Researcher: The target is a DUF493 domain-containing protein from Bacteroidota, possibly a single domain of it: MKDVFEGLKEKLQDQEWPAVYFFKFVCPNDNETVAKVVAHFNEESEIEYHNSRTGKYVSVSVKELMLDVDSIIDIYQKVATIKGVIAL

The starting binder is a 123-residue nanobody: EVQLVESGGGLVKPGGSLRLSCAASGRTFSDSIMAWFRQAPGKEREFVSAILPDGDTYYADSVKGRFTISRDNAKNSLYLQMNSLRAEDTAVYYCAAARDAFILTDPRAWDYWGQGTLVTVSS

In silico complex, binder last:
Amino acid sequence: MKDVFEGLKEKLQDQEWPAVYFFKFVCPNDNETVAKVVAHFNEESEIEYHNSRTGKYVSVSVKELMLDVDSIIDIYQKVATIKGVIAL
Amino acid sequence: EVQLVESGGGLVKPGGSLRLSCAASGRTFSDSIMAWFRQAPGKEREFVSAILPDGDTYYADSVKGRFTISRDNAKNSLYLQMNSLRAEDTAVYYCAAARDAFILTDPRAWDYWGQGTLVTVSS
């Protein structure tokens, strides 16, 4: 898991910041898990929800202005602790 | 451990179709998240599609509507149906598997890889 974040950080450092970053997560379809993910973003952020075909999962798409790569990685690291959540 | 072998690549004209297969052996295929990635010359390996053990599917925007991922747990096989192929789809296509992948689009999240199969889309 730590190597995945370091690889992502290297990839993201090639672009200019600040910039709008698009997060997309796939969560178990339950209110507690979705709330834990959403809590890491500004209340003003644009969030879209889309149920999976089976209804077992919900995708959470967030557009947010990110100041730097470290703040993006921090969000991924916090979300990675939430059971059953996958980032796209 | 899991061993993955891709097949079905080849030369196809724009607008054409190909079906890629990935034969899996070793550990239980049905518990794994499976994916296709591709790598064009001079580019980094990029996410194409993933399928979860329950059958839910995810696609990169560039292939959505044209490509269909599927799995057959009885045959331990993963498939990618590629329709409406374009020149920019030219790449080596890789099968990947993981039990636990947090960032599906990041190649480093995947535990097992096949050797790749070449798809060339050209007039």

How does it sit on the target?

Modeller: The prediction gives it no settled position. All structures and binding effects here are computed estimates, untested by experiment. Numbering runs sequentially along each chain, without an antibody scheme. Each step is compared with the template, meaning the best design so far.

Researcher: Categorise A101F, in CDR3: affinity-enhancing, affinity-reducing, or affinity-neutral.

Modeller: Affinity-neutral, as predicted. An aromatic ring takes the place of a small side chain, but the binder's position stays uncertain, so no contact can be assigned. The template keeps alanine.

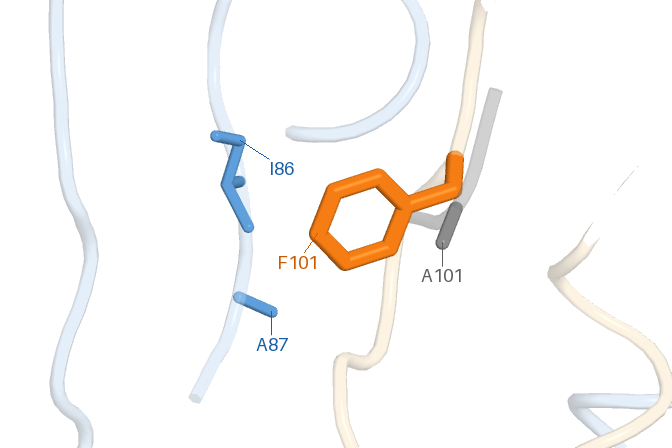
A101F near target I86 and A87, with the old side chain gray, the new one orange and target residues blue. Dashes in these pictures mark polar contacts in a single prediction; the description keeps to bonds found in a majority of the models.

Researcher: Give me a call on I33D+Y58L: keep, cut, or indifferent?

Modeller: Cut; predicted binding worsens. CDR1 gains a negative charge at 33, and CDR2 loses a ring and hydroxyl at 58. Neither design docks reliably, and either replacement could be responsible.

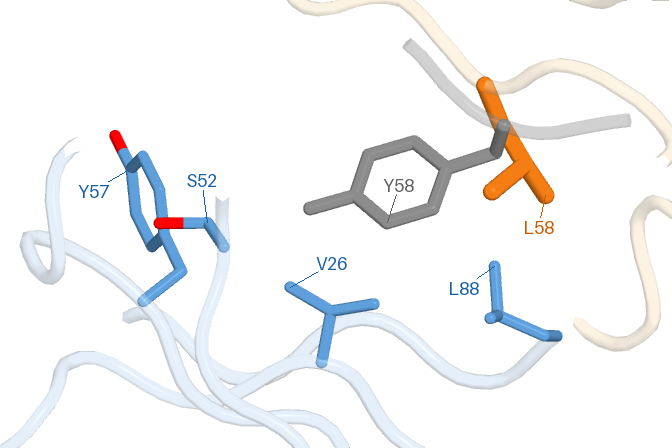
Y58L beside target V26, S52, Y57 and L88.

Researcher: Does Y58L+I103N reduce the binder's affinity for the target?

Modeller: Yes, it is predicted to, so the template stands. Asparagine makes a hydrophobic CDR3 position polar, but there are no dependable contacts to interpret. Y58L appears in both losing pairs, though never alone, so its share is unclear.

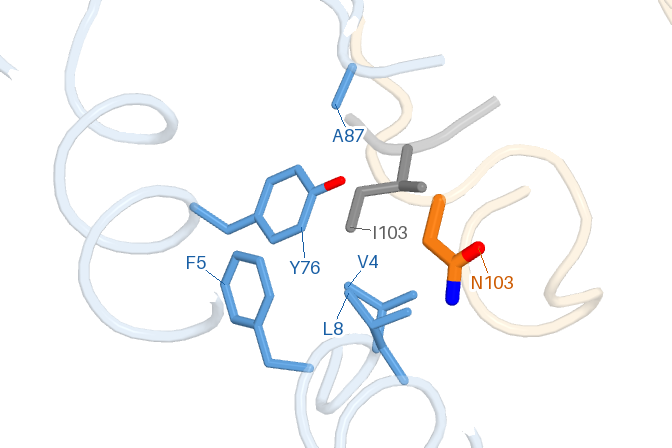
I103N among target V4, F5, L8, Y76 and A87.

Researcher: How does L52F alter the way the binder recognises the target?

Modeller: Modelled recognition is essentially unchanged. Exchanging a branched hydrophobic side chain for a phenyl ring in CDR2 leaves the placement unresolved. Leucine stays.

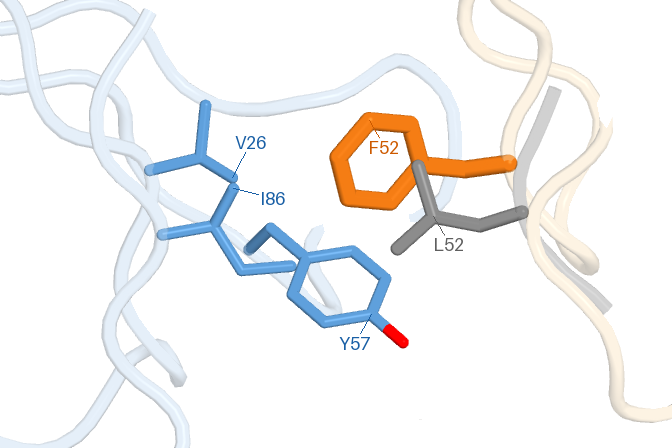
L52F near target V26, Y57 and I86.

Researcher: Should D56Q+F102V be considered a downgrade from the template?

Modeller: Yes, a predicted downgrade, and it is dropped. CDR2 loses a negative charge at 56, while CDR3 loses a large aromatic surface at 102. Without a trustworthy arrangement for either design, the cause remains open.

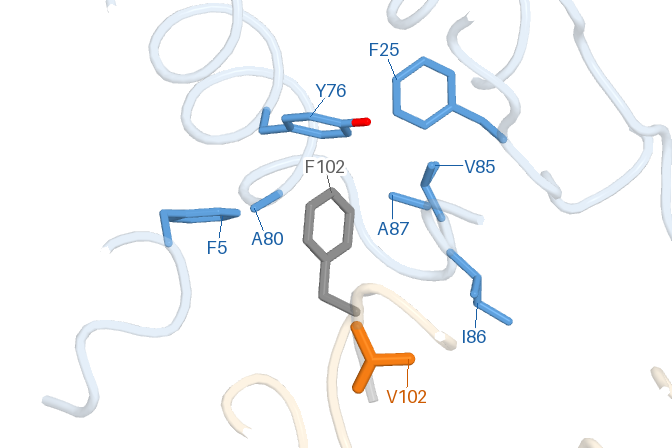
F102V among target F5, F25, Y76, A80 and V85.

Researcher: Up, down, or flat: binding after I103F+T105I?

Modeller: Flat, by prediction. CDR3 gains a ring at 103 and loses a hydroxyl at 105, yet the extra nonpolar surface yields no defined interface. Neither replacement carries forward.

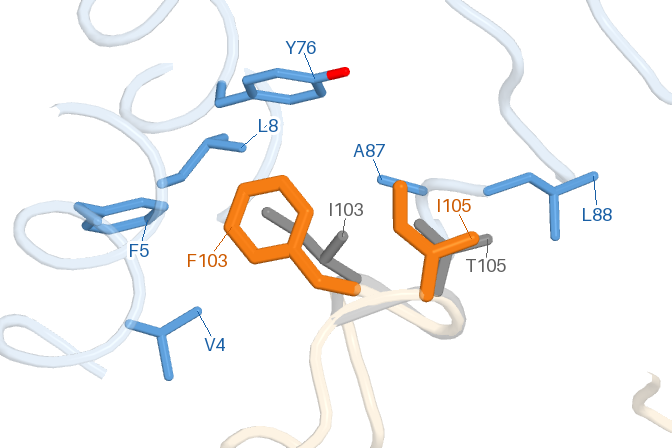
I103F+T105I near target V4, F5, Y76 and L88.

Researcher: How would you categorise the effect of L52W on affinity?

Modeller: Predicted to be affinity-enhancing, making this the new template. The binder now takes a defined position, with W52 of CDR2 resting against target V26, Y57 and L88. The broad indole may span these side chains in a way that leucine and phenylalanine cannot in the starting sequence.

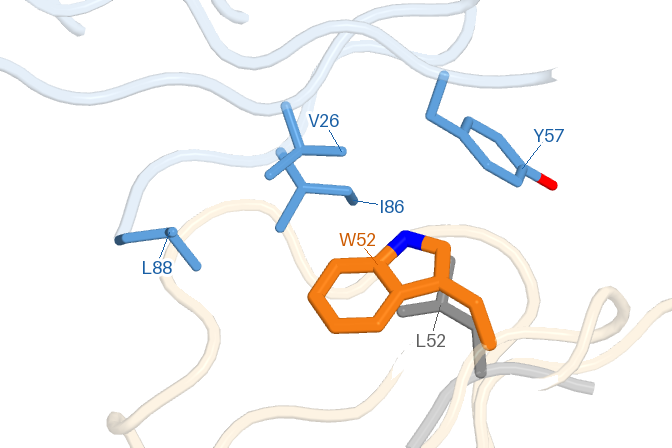
L52W beside target V26, Y57, I86 and L88.

Researcher: Keep, cut, or indifferent on P53M+L104D?

Modeller: Cut; computed binding worsens. In the template, CDR2's P53 only grazes target Y57, while CDR3's L104 lies against target I86 and L88 and shares a backbone hydrogen bond with target A87. The variant loses its clear placement. Putting a carboxylate against nonpolar side chains is plausibly costly, although methionine may contribute too.

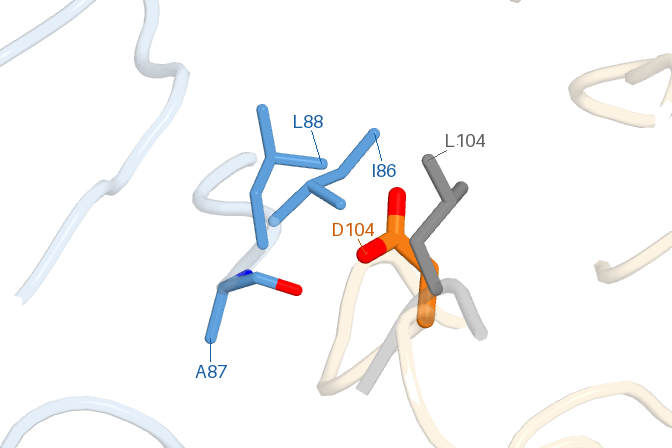
L104D beside target I86, A87 and L88.

Researcher: Does P53T reduce affinity?

Modeller: Yes, predicted affinity falls, so proline stays. The binder again has no reliable position, which proline's faint contact with target Y57 hardly explains. Its ring restricts the backbone and may hold CDR2 in a useful shape, an inference that also fits the pair containing P53M.

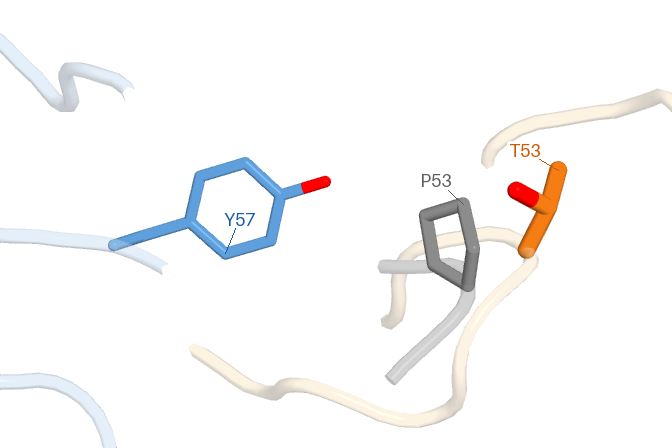
P53T next to target Y57.

Researcher: How does R108A alter recognition?

Modeller: Recognition worsens in the model, and the template stands. R108, in CDR3, leans on target D3 and V4 and hydrogen-bonds to the backbone of that aspartate. Alanine probably lacks the reach to engage this helix, and the docking becomes uncertain.

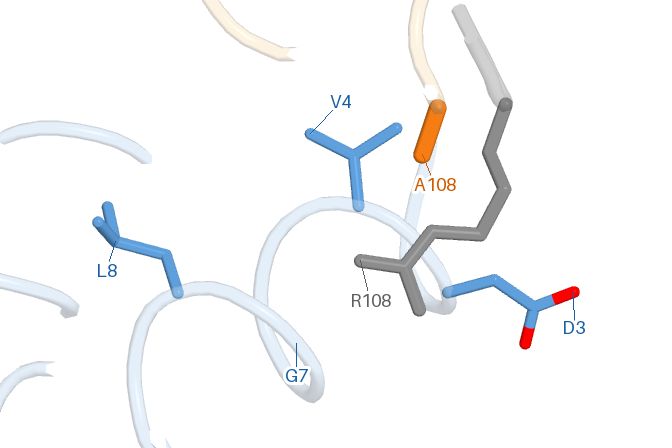
R108A near target D3, V4, G7 and L8.

Researcher: Is R108M a downgrade from the template?

Modeller: Yes, a computed downgrade, so arginine stays. Methionine retains much of the length but cannot donate the hydrogen bond to target D3, and no dependable complex emerges. Length alone appears insufficient in this template.

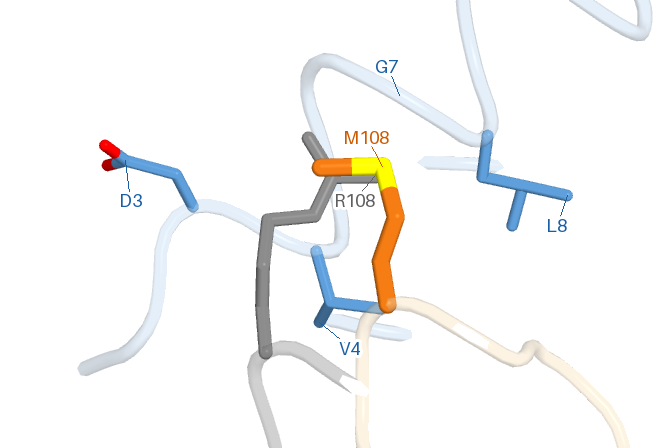
R108M alongside target D3, V4, G7 and L8.

Researcher: Up, down, or flat after D56E+I103L?

Modeller: Predicted binding goes up, and both enter the template. In CDR2, D56 touches target S52 and hydrogen-bonds to the backbone of target R53. The longer E56 keeps both, adding contact with target Y57 and a hydrogen bond to the backbone of target T54. In CDR3, I103 meets only target V4, whereas L103 also reaches the target's helical residues F5, L8 and Y76. Binder R108 gives up its packing against target D3. Extra reach at 56 and different branching at 103 may both help, but their effects cannot be separated.

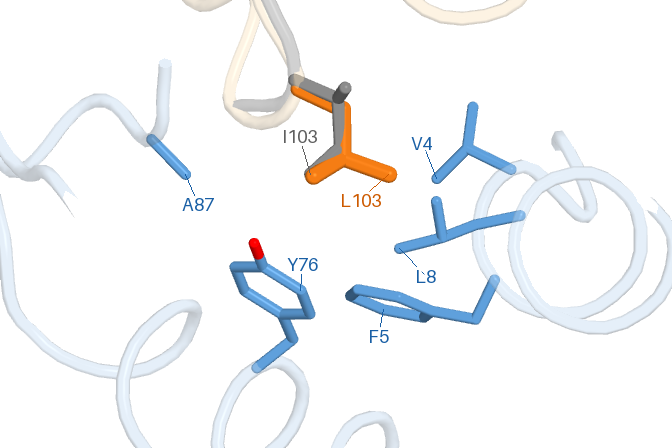
I103L among target V4, F5, L8, Y76 and A87.

Researcher: Categorise E56K+A109Y for affinity.

Modeller: Strongly affinity-reducing, by prediction, and it is discarded. E56 engages the target's loop around S52, while A109 in CDR3 just brushes target V4. With the charge reversed at one site and a bulky ring at the other, the binder has no convincing placement. Lost loop interactions or crowding near the helix could be responsible.

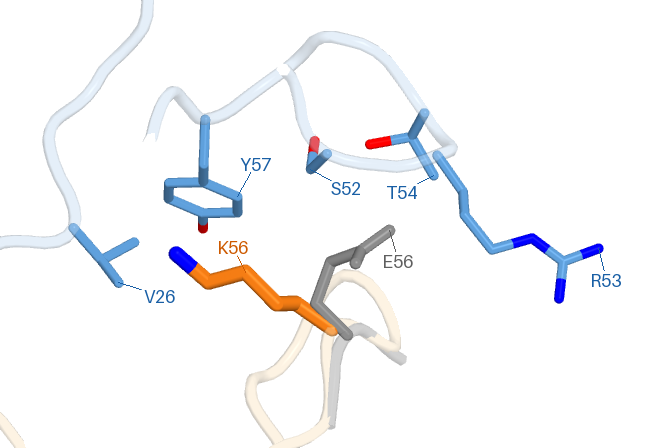
E56K laid onto the template's pose, near target V26, S52, R53, T54 and Y57.

Researcher: What is your call on Y58N: keep, cut, or indifferent?

Modeller: Cut; modelled binding worsens. Y58 in CDR2 rests on target L88, which asparagine scarcely reaches. CDR3 also suffers, as F102 loses target I86 and L103 loses target F5. The shorter side chain may leave this edge of the interface poorly supported.

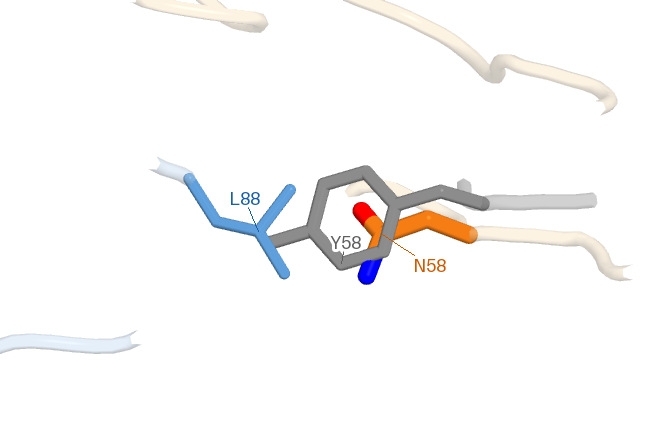
Y58N beside target L88.

Researcher: Does L103P reduce affinity?

Modeller: Yes, the predicted reduction is large, and leucine stays. Its contacts with target V4, F5, L8 and Y76 give way to an unresolved complex. Proline offers less nonpolar reach and constrains the backbone, so it may both vacate this hydrophobic patch and distort CDR3.

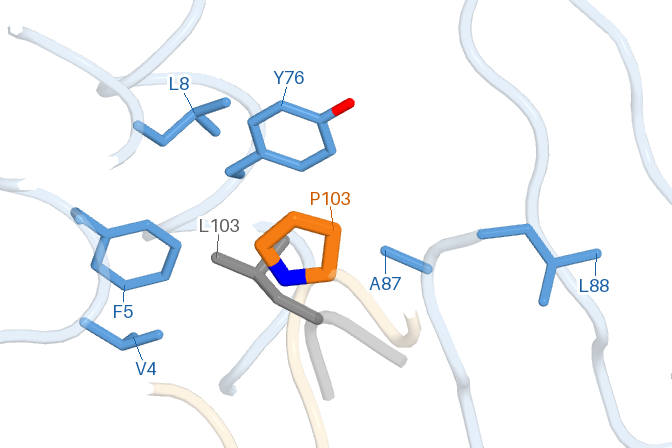
L103P among target V4, F5, L8 and Y76.

Researcher: How does R108L change recognition?

Modeller: Predicted recognition is about the same, so the template retains arginine. Leucine loses the hydrogen bond to target D3 but still rests on target V4. That bond therefore seems dispensable here. The contrast with methionine could reflect side-chain shape or the support now supplied by E56 and L103.

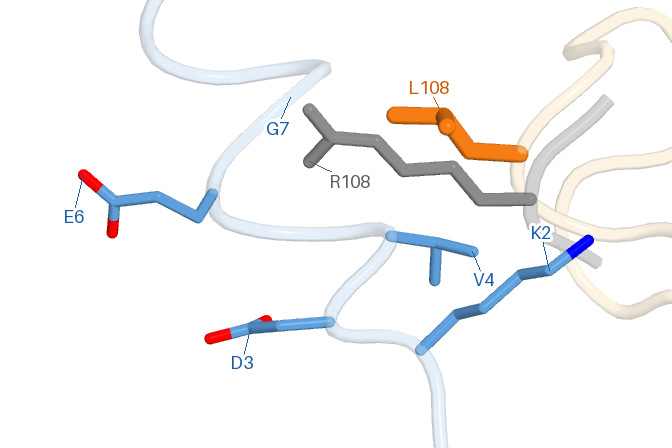
R108L near target D3, V4 and G7.

Researcher: Should W52L be considered a downgrade?

Modeller: No, a predicted upgrade, and it becomes the template. W52 here touches target V26, Y57 and I86, while leucine keeps only Y57. Elsewhere, binder D54 gains a hydrogen bond to target Y57, binder Y58 meets target V26, and binder F102 meets target F25, although binder L103 loses target F5 and L8. With E56 and L103 present, the smaller residue may let its neighbours settle closer. The preferred size at 52 apparently depends on the rest of the binder.

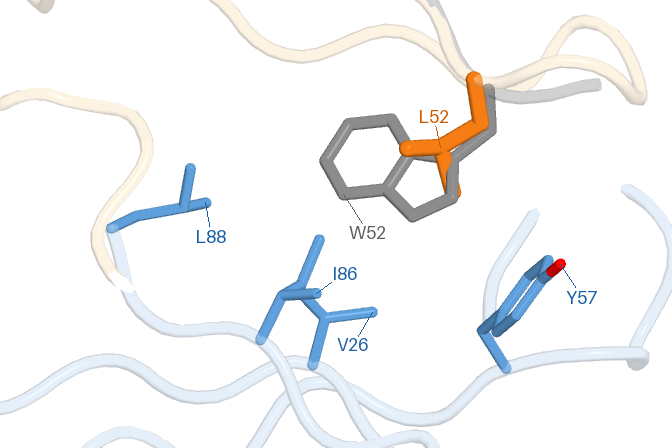
W52L beside target V26, Y57, I86 and L88.

Researcher: Up, down, or flat: binding after L103I+R108S?

Modeller: Sharply down in the prediction, so neither is kept. Isoleucine preserves leucine's contacts with target V4 and A87 and adds target F5 and Y76. Serine keeps arginine's contact with target V4 but loses target G7, and binder D106 parts from target V4. Weaker support along that helix may matter, but these contacts do not explain so large a drop or single out either replacement.

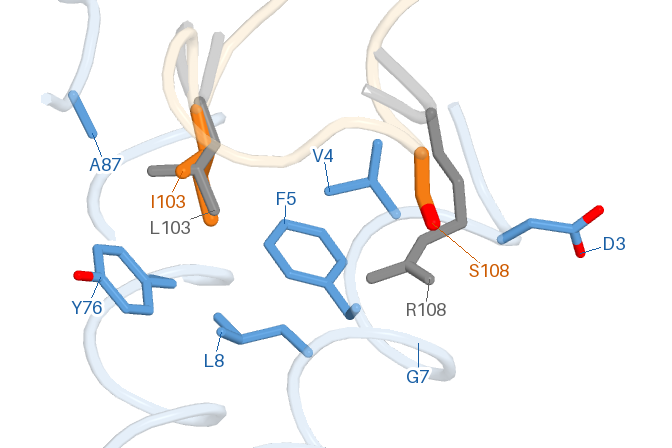
L103I+R108S near target V4, F5, G7, Y76 and A87.

Researcher: Categorise Y58Q: enhancing, reducing, or neutral.

Modeller: Affinity-enhancing in the model, so it joins the template. Glutamine maintains tyrosine's contacts with target V26 and L88, and the binder's framework residue F47 now reaches that leucine too. Being longer than asparagine and slimmer than tyrosine, glutamine may preserve the packing while letting the framework approach.

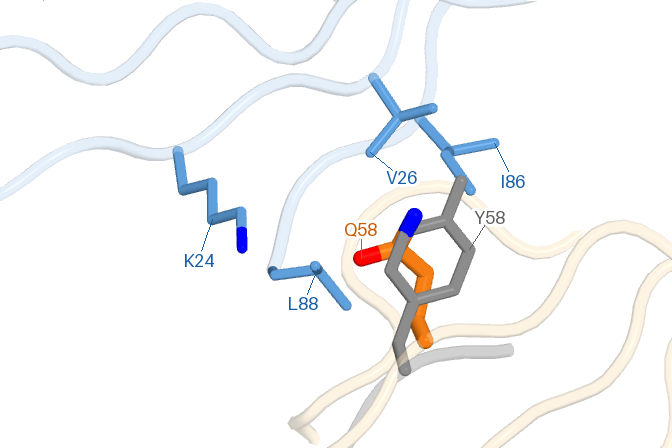
Y58Q beside target K24, V26, I86 and L88.

Researcher: Which design is best overall?

Modeller: The one carrying D56E+Y58Q+I103L, with position 52 back at leucine: EVQLVESGGGLVKPGGSLRLSCAASGRTFSDSIMAWFRQAPGKEREFVSAILPDGETQYADSVKGRFTISRDNAKNSLYLQMNSLRAEDTAVYYCAAARDAFLLTDPRAWDYWGQGTLVTVSS

Its predicted binding is far better than the starting design's, and its interface is modelled with confidence.

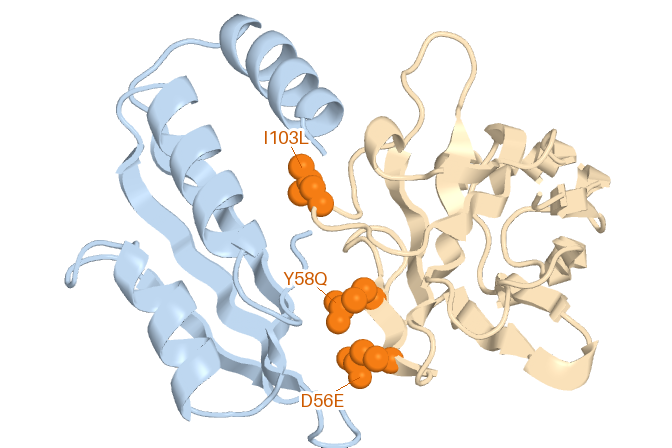
The whole final complex, with the target pale blue, the binder pale orange and the side chains of D56E+Y58Q+I103L as orange spheres.

Researcher: What does this target want from a binder?

Modeller: The predictions favor a hydrophobic CDR3 stretch whose backbone pairs with the target's C-terminal segment. Binder F102 and L104 both form backbone hydrogen bonds with target A87. The aromatic F102 nestles among target residues including F5, F25, Y76, V79 and V85. Binder L103 covers target V4, Y76, A87 and L88, and binder L104 lies on target I86 and L88. Binder D106 and R108 meet the helix at target V4, with leucine tolerated at 108 in one template.

In CDR2, they favor proline at 53 and a group around target Y57: a hydrophobic residue at 52 sized to its surroundings, a hydrogen-bonding aspartate at 54, and glutamate at 56, which in the final model packs there without its earlier loop hydrogen bonds. Glutamine at 58 reaches target V26 and L88. In the framework, E44 forms a salt bridge with target K11, while K64 sits near target K24, a possible repulsion.

The predictions disfavor proline at 103, threonine at 53, asparagine at 58 and, where tried, alanine or methionine at 108. Paired replacements suggest, less firmly, avoiding a small residue at 102, polar or charged residues at 103 and 104, lysine at 56 and serine at 108.